# Mutating an antibody Fv against a Clostridium DUF951 domain-containing protein

The target sequence: MMKVFNLGDIVEMKKVHPCGSKDWEIIRLGADIKIKCLGCARIVMLPRVKFDSGVKKIIKENALNKEKGIAKE

The starting Fv, numbered sequentially along each chain: VH: EVQLQQSGAELVRPGALVKLSCKASGFTFTRSPMHWVKQRPEQGLELIGWIGTFDGETIYDPKFQDKASITADTSSNTAYLQLSSLTSEDTAVYYCARLERGALQYWGQGTTLTVSS VL: DIKMTQSPSSMSASLGESVTITCKASRDRVAPLSWYQQKPWKSPKTLIYYADFLADGVPSRFSGSGSGQDYSLTISSLESDDTATYYCLQHGGLDGTFGSGTKLELK

Computed backbone of the complex, before any changes:
Amino acid sequence: MMKVFNLGDIVEMKKVHPCGSKDWEIIRLGADIKIKCLGCARIVMLPRVKFDSGVKKIIKENALNKEKGIAKE
Amino acid sequence: EVQLQQSGAELVRPGALVKLSCKASGFTFTRSPMHWVKQRPEQGLELIGWIGTFDGETIYDPKFQDKASITADTSSNTAYLQLSSLTSEDTAVYYCARLERGALQYWGQGTTLTVSS
Amino acid sequence: DIKMTQSPSSMSASLGESVTITCKASRDRVAPLSWYQQKPWKSPKTLIYYADFLADGVPSRFSGSGSGQDYSLTISSLESDDTATYYCLQHGGLDGTFGSGTKLELK
């Protein structure tokens, strides 16, 4: 599953966090990915492969560059 | 049906201590961090803090760090807000609320606290 | 911590008009933003979450927009029932800041 992720994206993960939330904010990209639970603010770091396989979908793209938004503005 | 039922109005003297309650139903209590929000008359909403009901961890806004104490009792599905050293600035409506999908989606009915000499 | 500057603080508008309420964050990295409506003697009600997602049961004449530091709530085709105070909130779990509120009255 190859997806393009940006800092600040809100993603739904397949596994529910113990706090009851499935929604996470991406706060660091790289070989390891840091995500913050939007239910309880817990931070988890995952290897990129585990992050990619655990993502169900991108709920909201945070960092749309100007090229992506030009036609709408 | 998610419900947050708060305790009744309080009239207290300055310097006193009060403990407000928020009883939850219609969802799994340990899977929902509980938030407390203050609203003074003619003022906006202020987030006091929250408690992670699955692990008991608390986060406070620095403004309330020495004023508020948030606890929860999982056996009764109840969150508590304790306020100490009360002054007229603590006269407000206090709400409990449950976060879902990035917003405080469920709110209690509010508890009016009046601090009067 | 983030300051959310909400404007205007109050406004009057006529039935059927469109109004826009703004919240500006003091820095670029803003936690998820939501909008609330509060009527007198009532608890706040969620209108918008994640900046532009409409909450269940909220009429589509309410809309949210914005990113970075600048966020807006637009109410089109105003109805008398829209008389209320509106608040934004940014909340990322470790911190949370409400805007100061906008009191909307229908003429």
């Amino acid at each position: 599953m190859m997806k393009v992720f940006n800092l600040g994206d809100i993603v739904e993960m397949k596994k529910v966090h113990p706090c009851g939330s499935k929604d996470w904010e991406i706060i660091r990209l790289g070989a390891d990915i840091k995500i913050k639970c939007l239910g309880c603010a817990r931070i988890v770091m995952l290897p990129r492969v585990k992050f990619d396989s655990g993502v169900k979908k991108i709920i909201k793209e945070n960092a749309l560059n100007k090229e992506k938004g030009i036609a709408k503005e | 049906e998610v419900q947050l039922q708060q305790s009744g109005a309080e009239l207290v003297r300055p310097g006193a201590l009060v403990k407000l309650s928020c009883k939850a139903s219609g969802f799994t209590f340990t899977r929902s961090p509980m938030h407390w929000v203050k609203q003074r008359p003619e003022q906006g909403l202020e987030l006091i803090g929250w408690i992670g009901t699955f692990d008991g961890e608390t986060i406070y806004d620095p403004k309330f760090q020495d004023k508020a104490s948030i606890t929860a009792d999982t056996s009764s599905n109840t969150a508590y807000l304790q306020l100490s050293s009360l002054t007229s600035e603590d006269t407000a409506v206090y709400y409990c609320a449950r976060l879902e999908r990035g917003a405080l989606q469920y709110w209690g009915q509010g508890t009016t606290l009046t601090v009067s000499s | 911590d983030i300051k959310m500057t909400q404007s205007p603080s109050s406004m009057s508008a006529s039935l059927g008009e469109s109004v826009t309420i703004t919240c500006k964050a003091s820095r670029d990295r803003v936690a998820p933003l939501s909008w609330y409506q509060q009527k007198p003697w009532k608890s706040p009600k969620t209108l918008i979450y994640y900046a532009d997602f409409l909450a269940d049961g909220v009429p589509s004449r309410f809309s949210g927009s914005g990113s970075g530091q600048d966020y807006s709530l637009t109410i089109s085709s105003l109805e008398s029932d829209d008389t209320a105070t509106y608040y934004c909130l940014q909340h990322g779990g470790l911190d949370g800041t409400f805007g100061s509120g906008t009191k909307l009255e229908l003429k």

Nothing here has been measured; every structure and effect is a prediction.

## VH Pro33 to Val

Is this mutant a stronger binder than the starting design? Yes, it is predicted to be stronger.

In CDR-H1, valine rests against target Cys40 just as proline did. Next door, VH Arg31 trades its contact with target Gly20 for a hydrogen bond to the target's His17 backbone, while the VL Tyr50 backbone gains one to target Lys60. Removing proline's ring may let the loop settle differently. This mutant becomes the baseline, the design to beat.

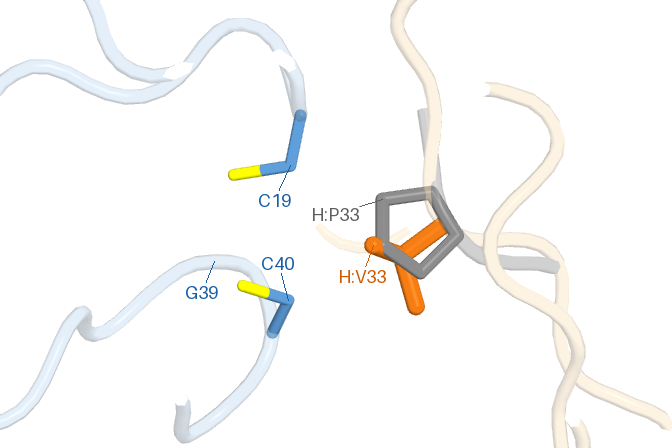
VH Pro33 to Val near target Cys19, Gly39 and Cys40, with the old side chain gray, the new one orange and the target blue. Throughout, dashed lines are the polar contacts of just the one model drawn; only those that persist from model to model count as bonds in the text.

## VH Ser32 to Ile, VH Phe54 to Tyr and VL Tyr50 to Val

Would these mutations hurt binding? Yes, they are predicted to hurt badly.

The mutant has no reliable pose, so its contacts are unknown. Previously, VH Ser32 grazed target Cys19, and VH Phe54 covered target Pro18, Cys19 and Cys40. VL Tyr50 lay against target Ile10, Leu38 and Ile59 and hydrogen-bonded to Asp23. Valine lacks both its reach and its hydroxyl, making that mutation a suspect, though it isn't tested alone.

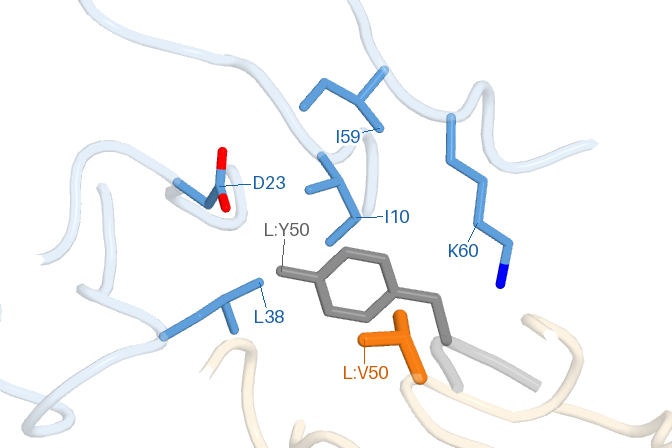
VL Tyr50 to Val, with target Ile10, Asp23, Leu38, Ile59 and Lys60.

## VH Phe54 to Arg

Does this mutant bind more tightly than the baseline? No, predicted binding is weaker.

Arginine in CDR-H2 keeps the contact with target Pro18 but loses Cys19 and Cys40, and a backbone hydrogen bond gained between VH Ser32 and target Cys19 doesn't compensate. A flat, nonpolar ring probably suits this patch better than a flexible, charged chain.

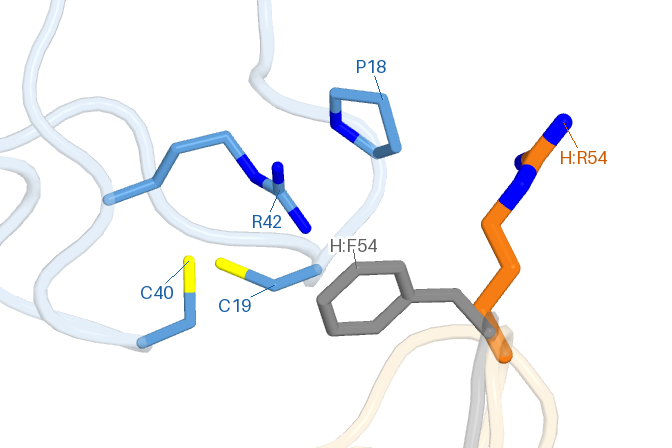
VH Phe54 to Arg, with target Pro18, Cys19, Cys40 and Arg42.

## VH Glu57 to Arg

Is this mutation an upgrade or a downgrade? A predicted downgrade.

The CDR-H2 glutamate formed a salt bridge with target Arg42. Arginine finds no lasting contact, and the Fv docks differently. Replacing attraction with repulsion may unsettle this particular design.

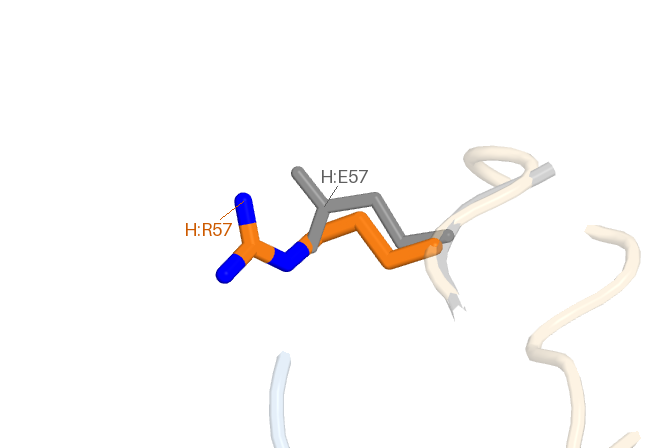
VH Glu57 to Arg, with the old binder laid onto the new pose and no target residue close enough to draw.

## VH Val33 to Asn

Is the asparagine mutant a stronger binder? No, it is predicted to be about equivalent.

Packing against target Cys40 gives way to a hydrogen bond with the target's Gly39 backbone, and VL Tyr50 loses its bond to target Lys60. The site seems to accept either a small nonpolar or a small polar side chain. Valine stays.

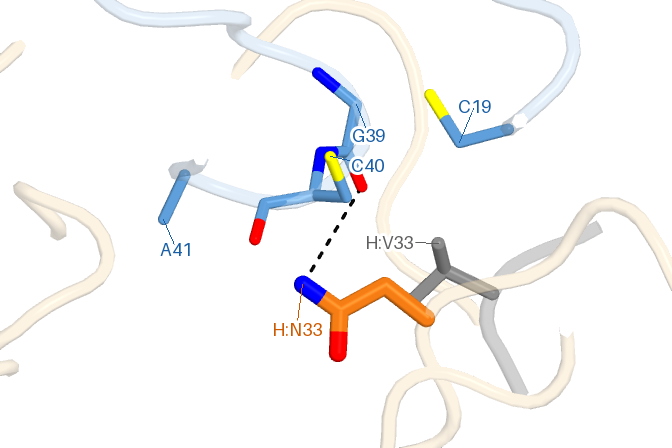
VH Val33 to Asn, with target Cys19, Gly39, Cys40 and Ala41.

## VH Glu57 to Arg, VL Pro32 to Ile and VL Phe53 to Ile

Would this combination hurt binding? No, it should actually help.

The salt bridge goes again, but now VH Arg57 hydrogen-bonds to the target's Cys40 backbone, despite the like charge of target Arg42 nearby. VL Ile32 takes over proline's contact with target Leu38. VL Ile53 only brushes target Ile59, where phenylalanine covered Ile59 and Lys60. VH Ser32 also gains a backbone hydrogen bond with target Cys19.

Since the arginine hurt alone, the VL pair apparently makes the difference, though the contacts don't show how. All three mutations enter the baseline.

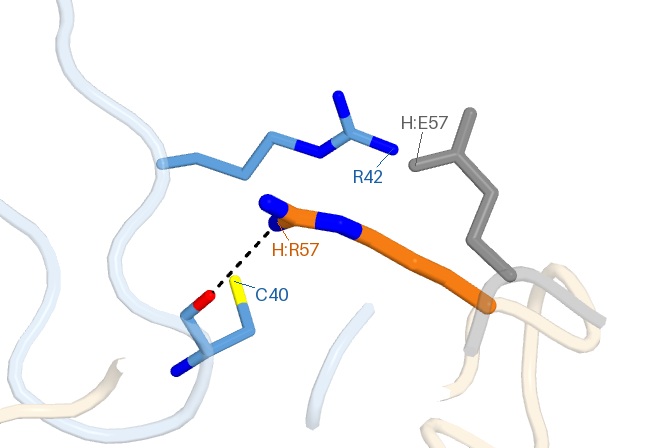
VH Glu57 to Arg, with target Cys40 and Arg42.

## VH Glu100 to Val and VH Gly102 to Ala

Does this CDR-H3 mutant bind more tightly? Yes, tighter binding is predicted.

Neither original residue held a steady target contact. Valine doesn't either, and alanine only skims target Leu38, while VL Ile32 gains packing against target Ile10. These contacts explain little; a better-shaped loop is one possibility. Both mutations are kept.

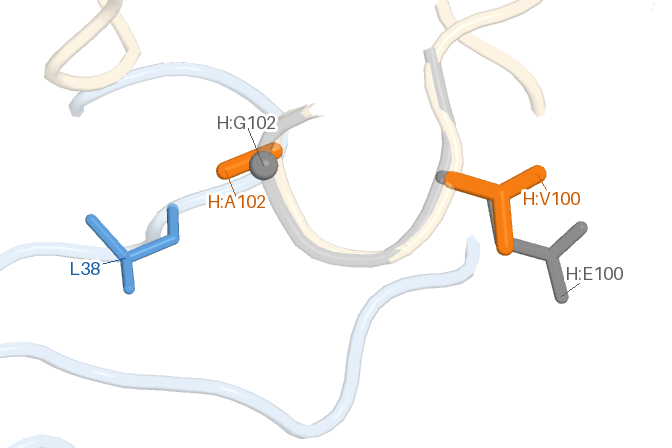
VH Gly102 to Ala and VH Glu100 to Val, with target Leu38.

## VH Arg57 to Phe and VL Ile32 to Tyr

Is this pair an upgrade or a downgrade? It is computed to be a downgrade.

VH Phe57 cannot make arginine's hydrogen bond to target Cys40 and merely grazes Arg42. In CDR-L1, tyrosine keeps target Leu38, reaches Lys36 and hydrogen-bonds to Glu25, but gives up Ile10. VH Phe54 also slips off target Cys40. The new contacts apparently don't repay the losses, and either mutation could be responsible.

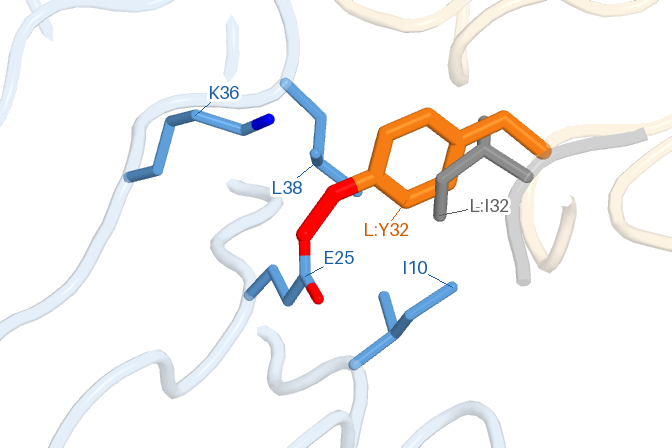
VL Ile32 to Tyr, with target Ile10, Glu25, Lys36 and Leu38.

## VH Trp50 to Arg, VL Gly92 to Met and VL Gly93 to Ala

Is this mutant stronger than the baseline? No, it is predicted to be weaker.

VH Arg50 touches target Cys40, as tryptophan did, and adds hydrogen bonds to the target backbone at Gly39 and Cys40. In CDR-L3, Met92 loses glycine's backbone hydrogen bond to target Lys36, while Ala93 settles on target Ala41, one of the residues glycine skimmed. The lost bond or the cost of burying a charge could explain the decline.

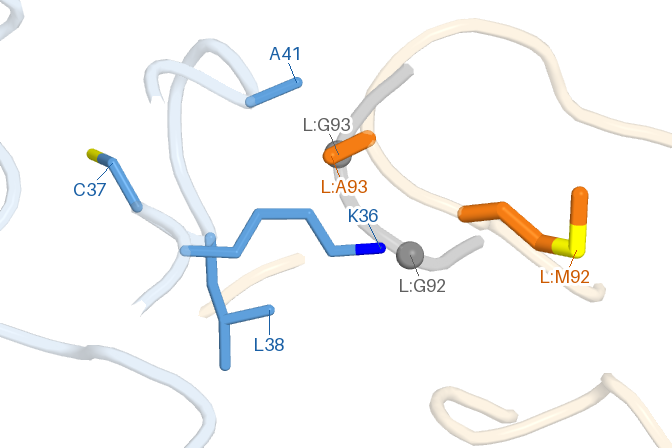
VL Gly93 to Ala and VL Gly92 to Met, with target Lys36, Cys37, Leu38 and Ala41.

## VH Gly52 to Val

Would this mutation hurt binding? No, it likely has no real effect.

Valine reaches target Cys40, which glycine didn't, and VH Val33 gains target Gly39. However, VH Trp50 and VH Phe54 lose Cys40, and VH Arg31 loses target Pro18. The packing seems simply redistributed, and the baseline stands.

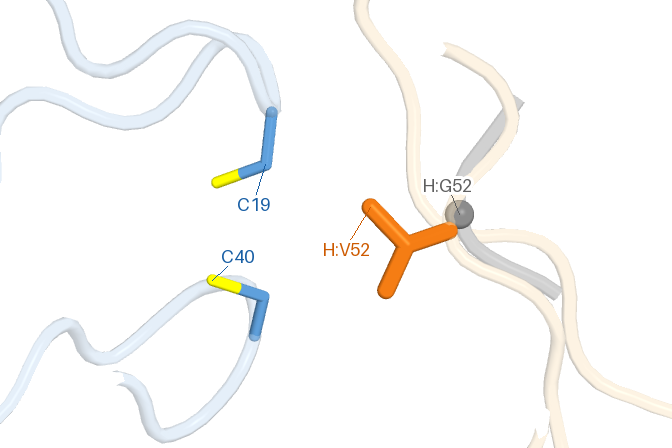
VH Gly52 to Val, with target Cys19 and Cys40.

## VH Thr30 to Leu and VL Ala51 to Tyr

Does this mutant bind more tightly? No, predicted binding is essentially unchanged.

VH Leu30 stays at the fringe of target Pro18, like threonine. VL Tyr51 leans on target Lys60, which alanine hardly reached, and VL Ser67 meets target Leu64. These additions may be too peripheral to matter, and neither mutation is kept.

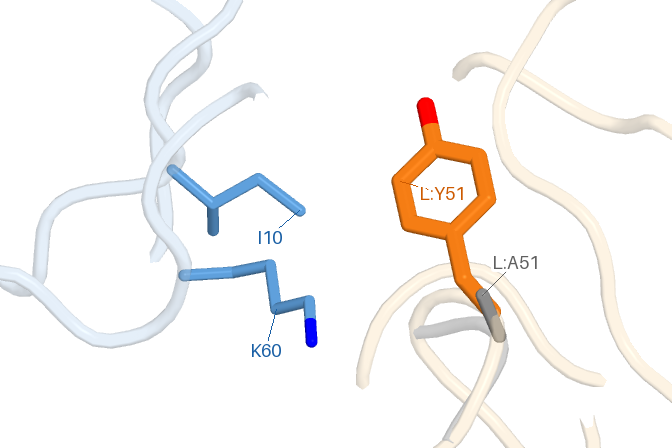
VL Ala51 to Tyr, with target Ile10 and Lys60.

## VL Arg29 to Tyr, VL Ile32 to Thr, VL Asp52 to Tyr and VL Gly93 to Trp

Is this set an upgrade or a downgrade? A large predicted downgrade.

VL Tyr29 brushes target Glu25, where arginine had no steady partner. VL Thr32 keeps target Leu38 but loses Ile10, and VL Tyr52 replaces a salt bridge to target Lys60 with simple packing. VL Trp93 presses on target Lys36 and Ala41, while VL Gly92 loses its Lys36 hydrogen bond and VL Leu94 leaves Ala41. Lost charge pairing and crowding in CDR-L3 are both plausible causes.

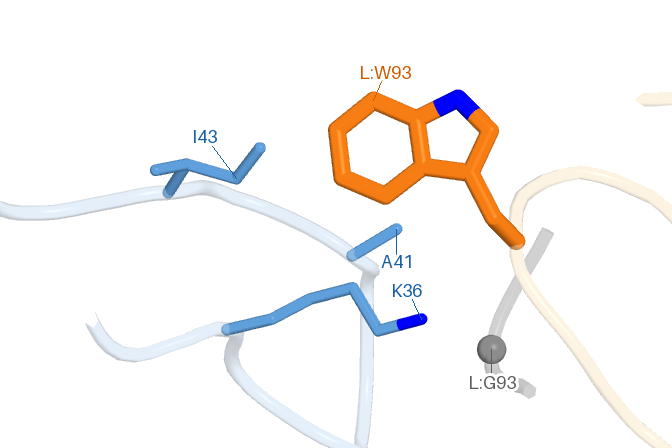
VL Gly93 to Trp, with the old binder laid onto the new pose, near target Lys36, Ala41 and Ile43.

## VH Arg101 to Leu

Is the leucine mutant a stronger binder? No, it is predicted to be far weaker.

This CDR-H3 arginine formed salt bridges with target Glu12 and Asp23. Leucine, shorter and uncharged, only just reaches Asp23. With nothing else mutated, the result strongly suggests that this acidic patch needs a positive partner.

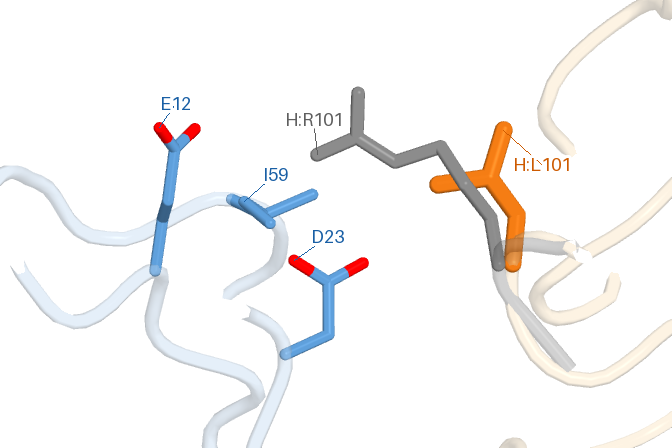
VH Arg101 to Leu, with target Glu12, Asp23 and Ile59.

## VH Gly52 to Val, VL Arg29 to Val, VL Ile53 to Phe and VL Gly92 to Arg

Would these mutations hurt binding? No, they are expected to help.

VL Arg92 keeps glycine's backbone hydrogen bond to target Lys36 and, despite that lysine's charge, adds a salt bridge to target Glu25. VL Phe53 restores packing on target Ile59 and Lys60, and VL Ala31 also gains Lys60. VL position 29 still has no steady contact.

VH Val52 again takes target Cys40 from VH Phe54, while VH Arg31 loses target Pro18 and VL Ile32 loses target Ile10. Since Val52 was neutral alone, the VL mutations probably contribute, though none is isolated. All four join the baseline.

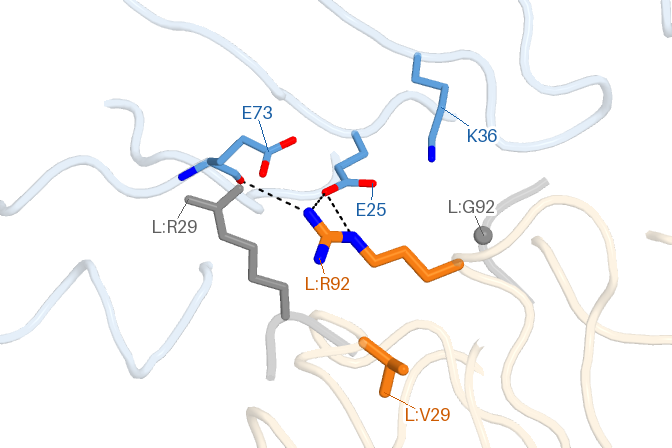
VL Gly92 to Arg and VL Arg29 to Val, with target Glu25, Lys36 and Glu73.

## VH Arg57 to His

Does this mutant bind more tightly? No, predicted binding is about the same.

Histidine loses arginine's packing and hydrogen bond at target Cys40, while VH Val52 picks up target Cys19. Arginine's contacts therefore look dispensable, or are offset by relieving repulsion from target Arg42. The baseline keeps arginine.

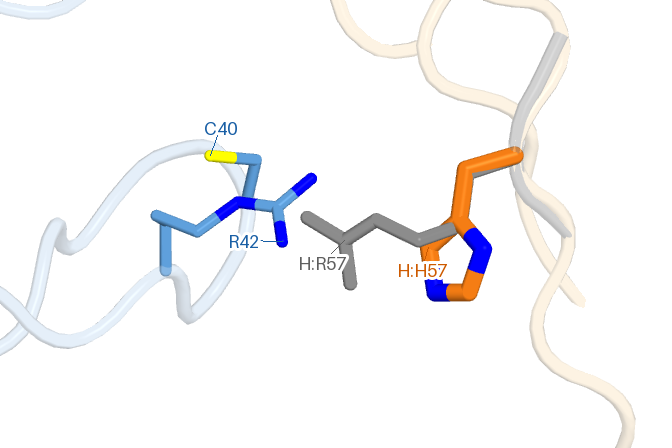
VH Arg57 to His, with target Cys40 and Arg42.

## What this target wants

The best design carries VH Val33, Val52, Arg57, Val100 and Ala102, plus VL Val29, Ile32 and Arg92. It is predicted to bind far better than the starting Fv, with a confidently modelled interface.

Its sequence: VH: EVQLQQSGAELVRPGALVKLSCKASGFTFTRSVMHWVKQRPEQGLELIGWIVTFDGRTIYDPKFQDKASITADTSSNTAYLQLSSLTSEDTAVYYCARLVRAALQYWGQGTTLTVSS VL: DIKMTQSPSSMSASLGESVTITCKASRDVVAILSWYQQKPWKSPKTLIYYADFLADGVPSRFSGSGSGQDYSLTISSLESDDTATYYCLQHRGLDGTFGSGTKLELK

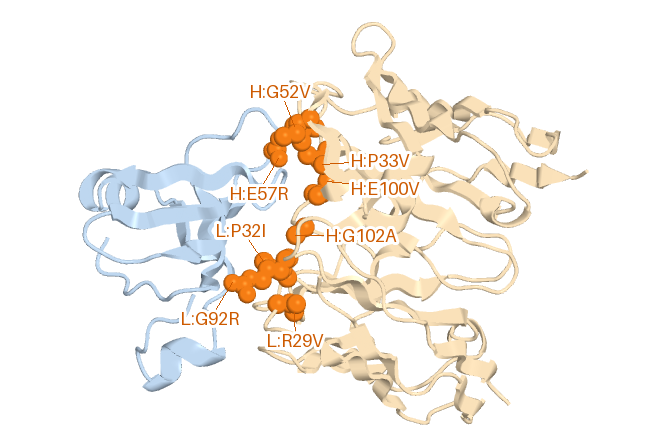
The final complex, with the target pale blue, the binder pale orange and side chains that differ from the start as orange spheres.

The predictions most clearly favor arginine at VH 101, facing target Glu12 and Asp23, and a nonpolar ring at VH 54, over target Pro18 and Cys19. Around target Gly39 and Cys40, the best design packs VH Val33, Trp50, Val52 and Leu99, though position 33 also accepts asparagine.

On the VL side, where the evidence comes from combined mutations, they favor Tyr50, Ile32 and Phe53 across the nonpolar patch of target Ile10, Leu38 and Ile59. They also favor complementary charges: VL Asp52 for target Lys60 and VL Arg92 for target Glu25.

The predictions argue against putting leucine at VH 101 or arginine at VH 54 and, more tentatively, against shrinking VL Tyr50 or disturbing the VL 92 backbone bond to target Lys36. Extra bulk at the rim brings no evident gain, and the best choice at VH 57 depends on the rest of the design.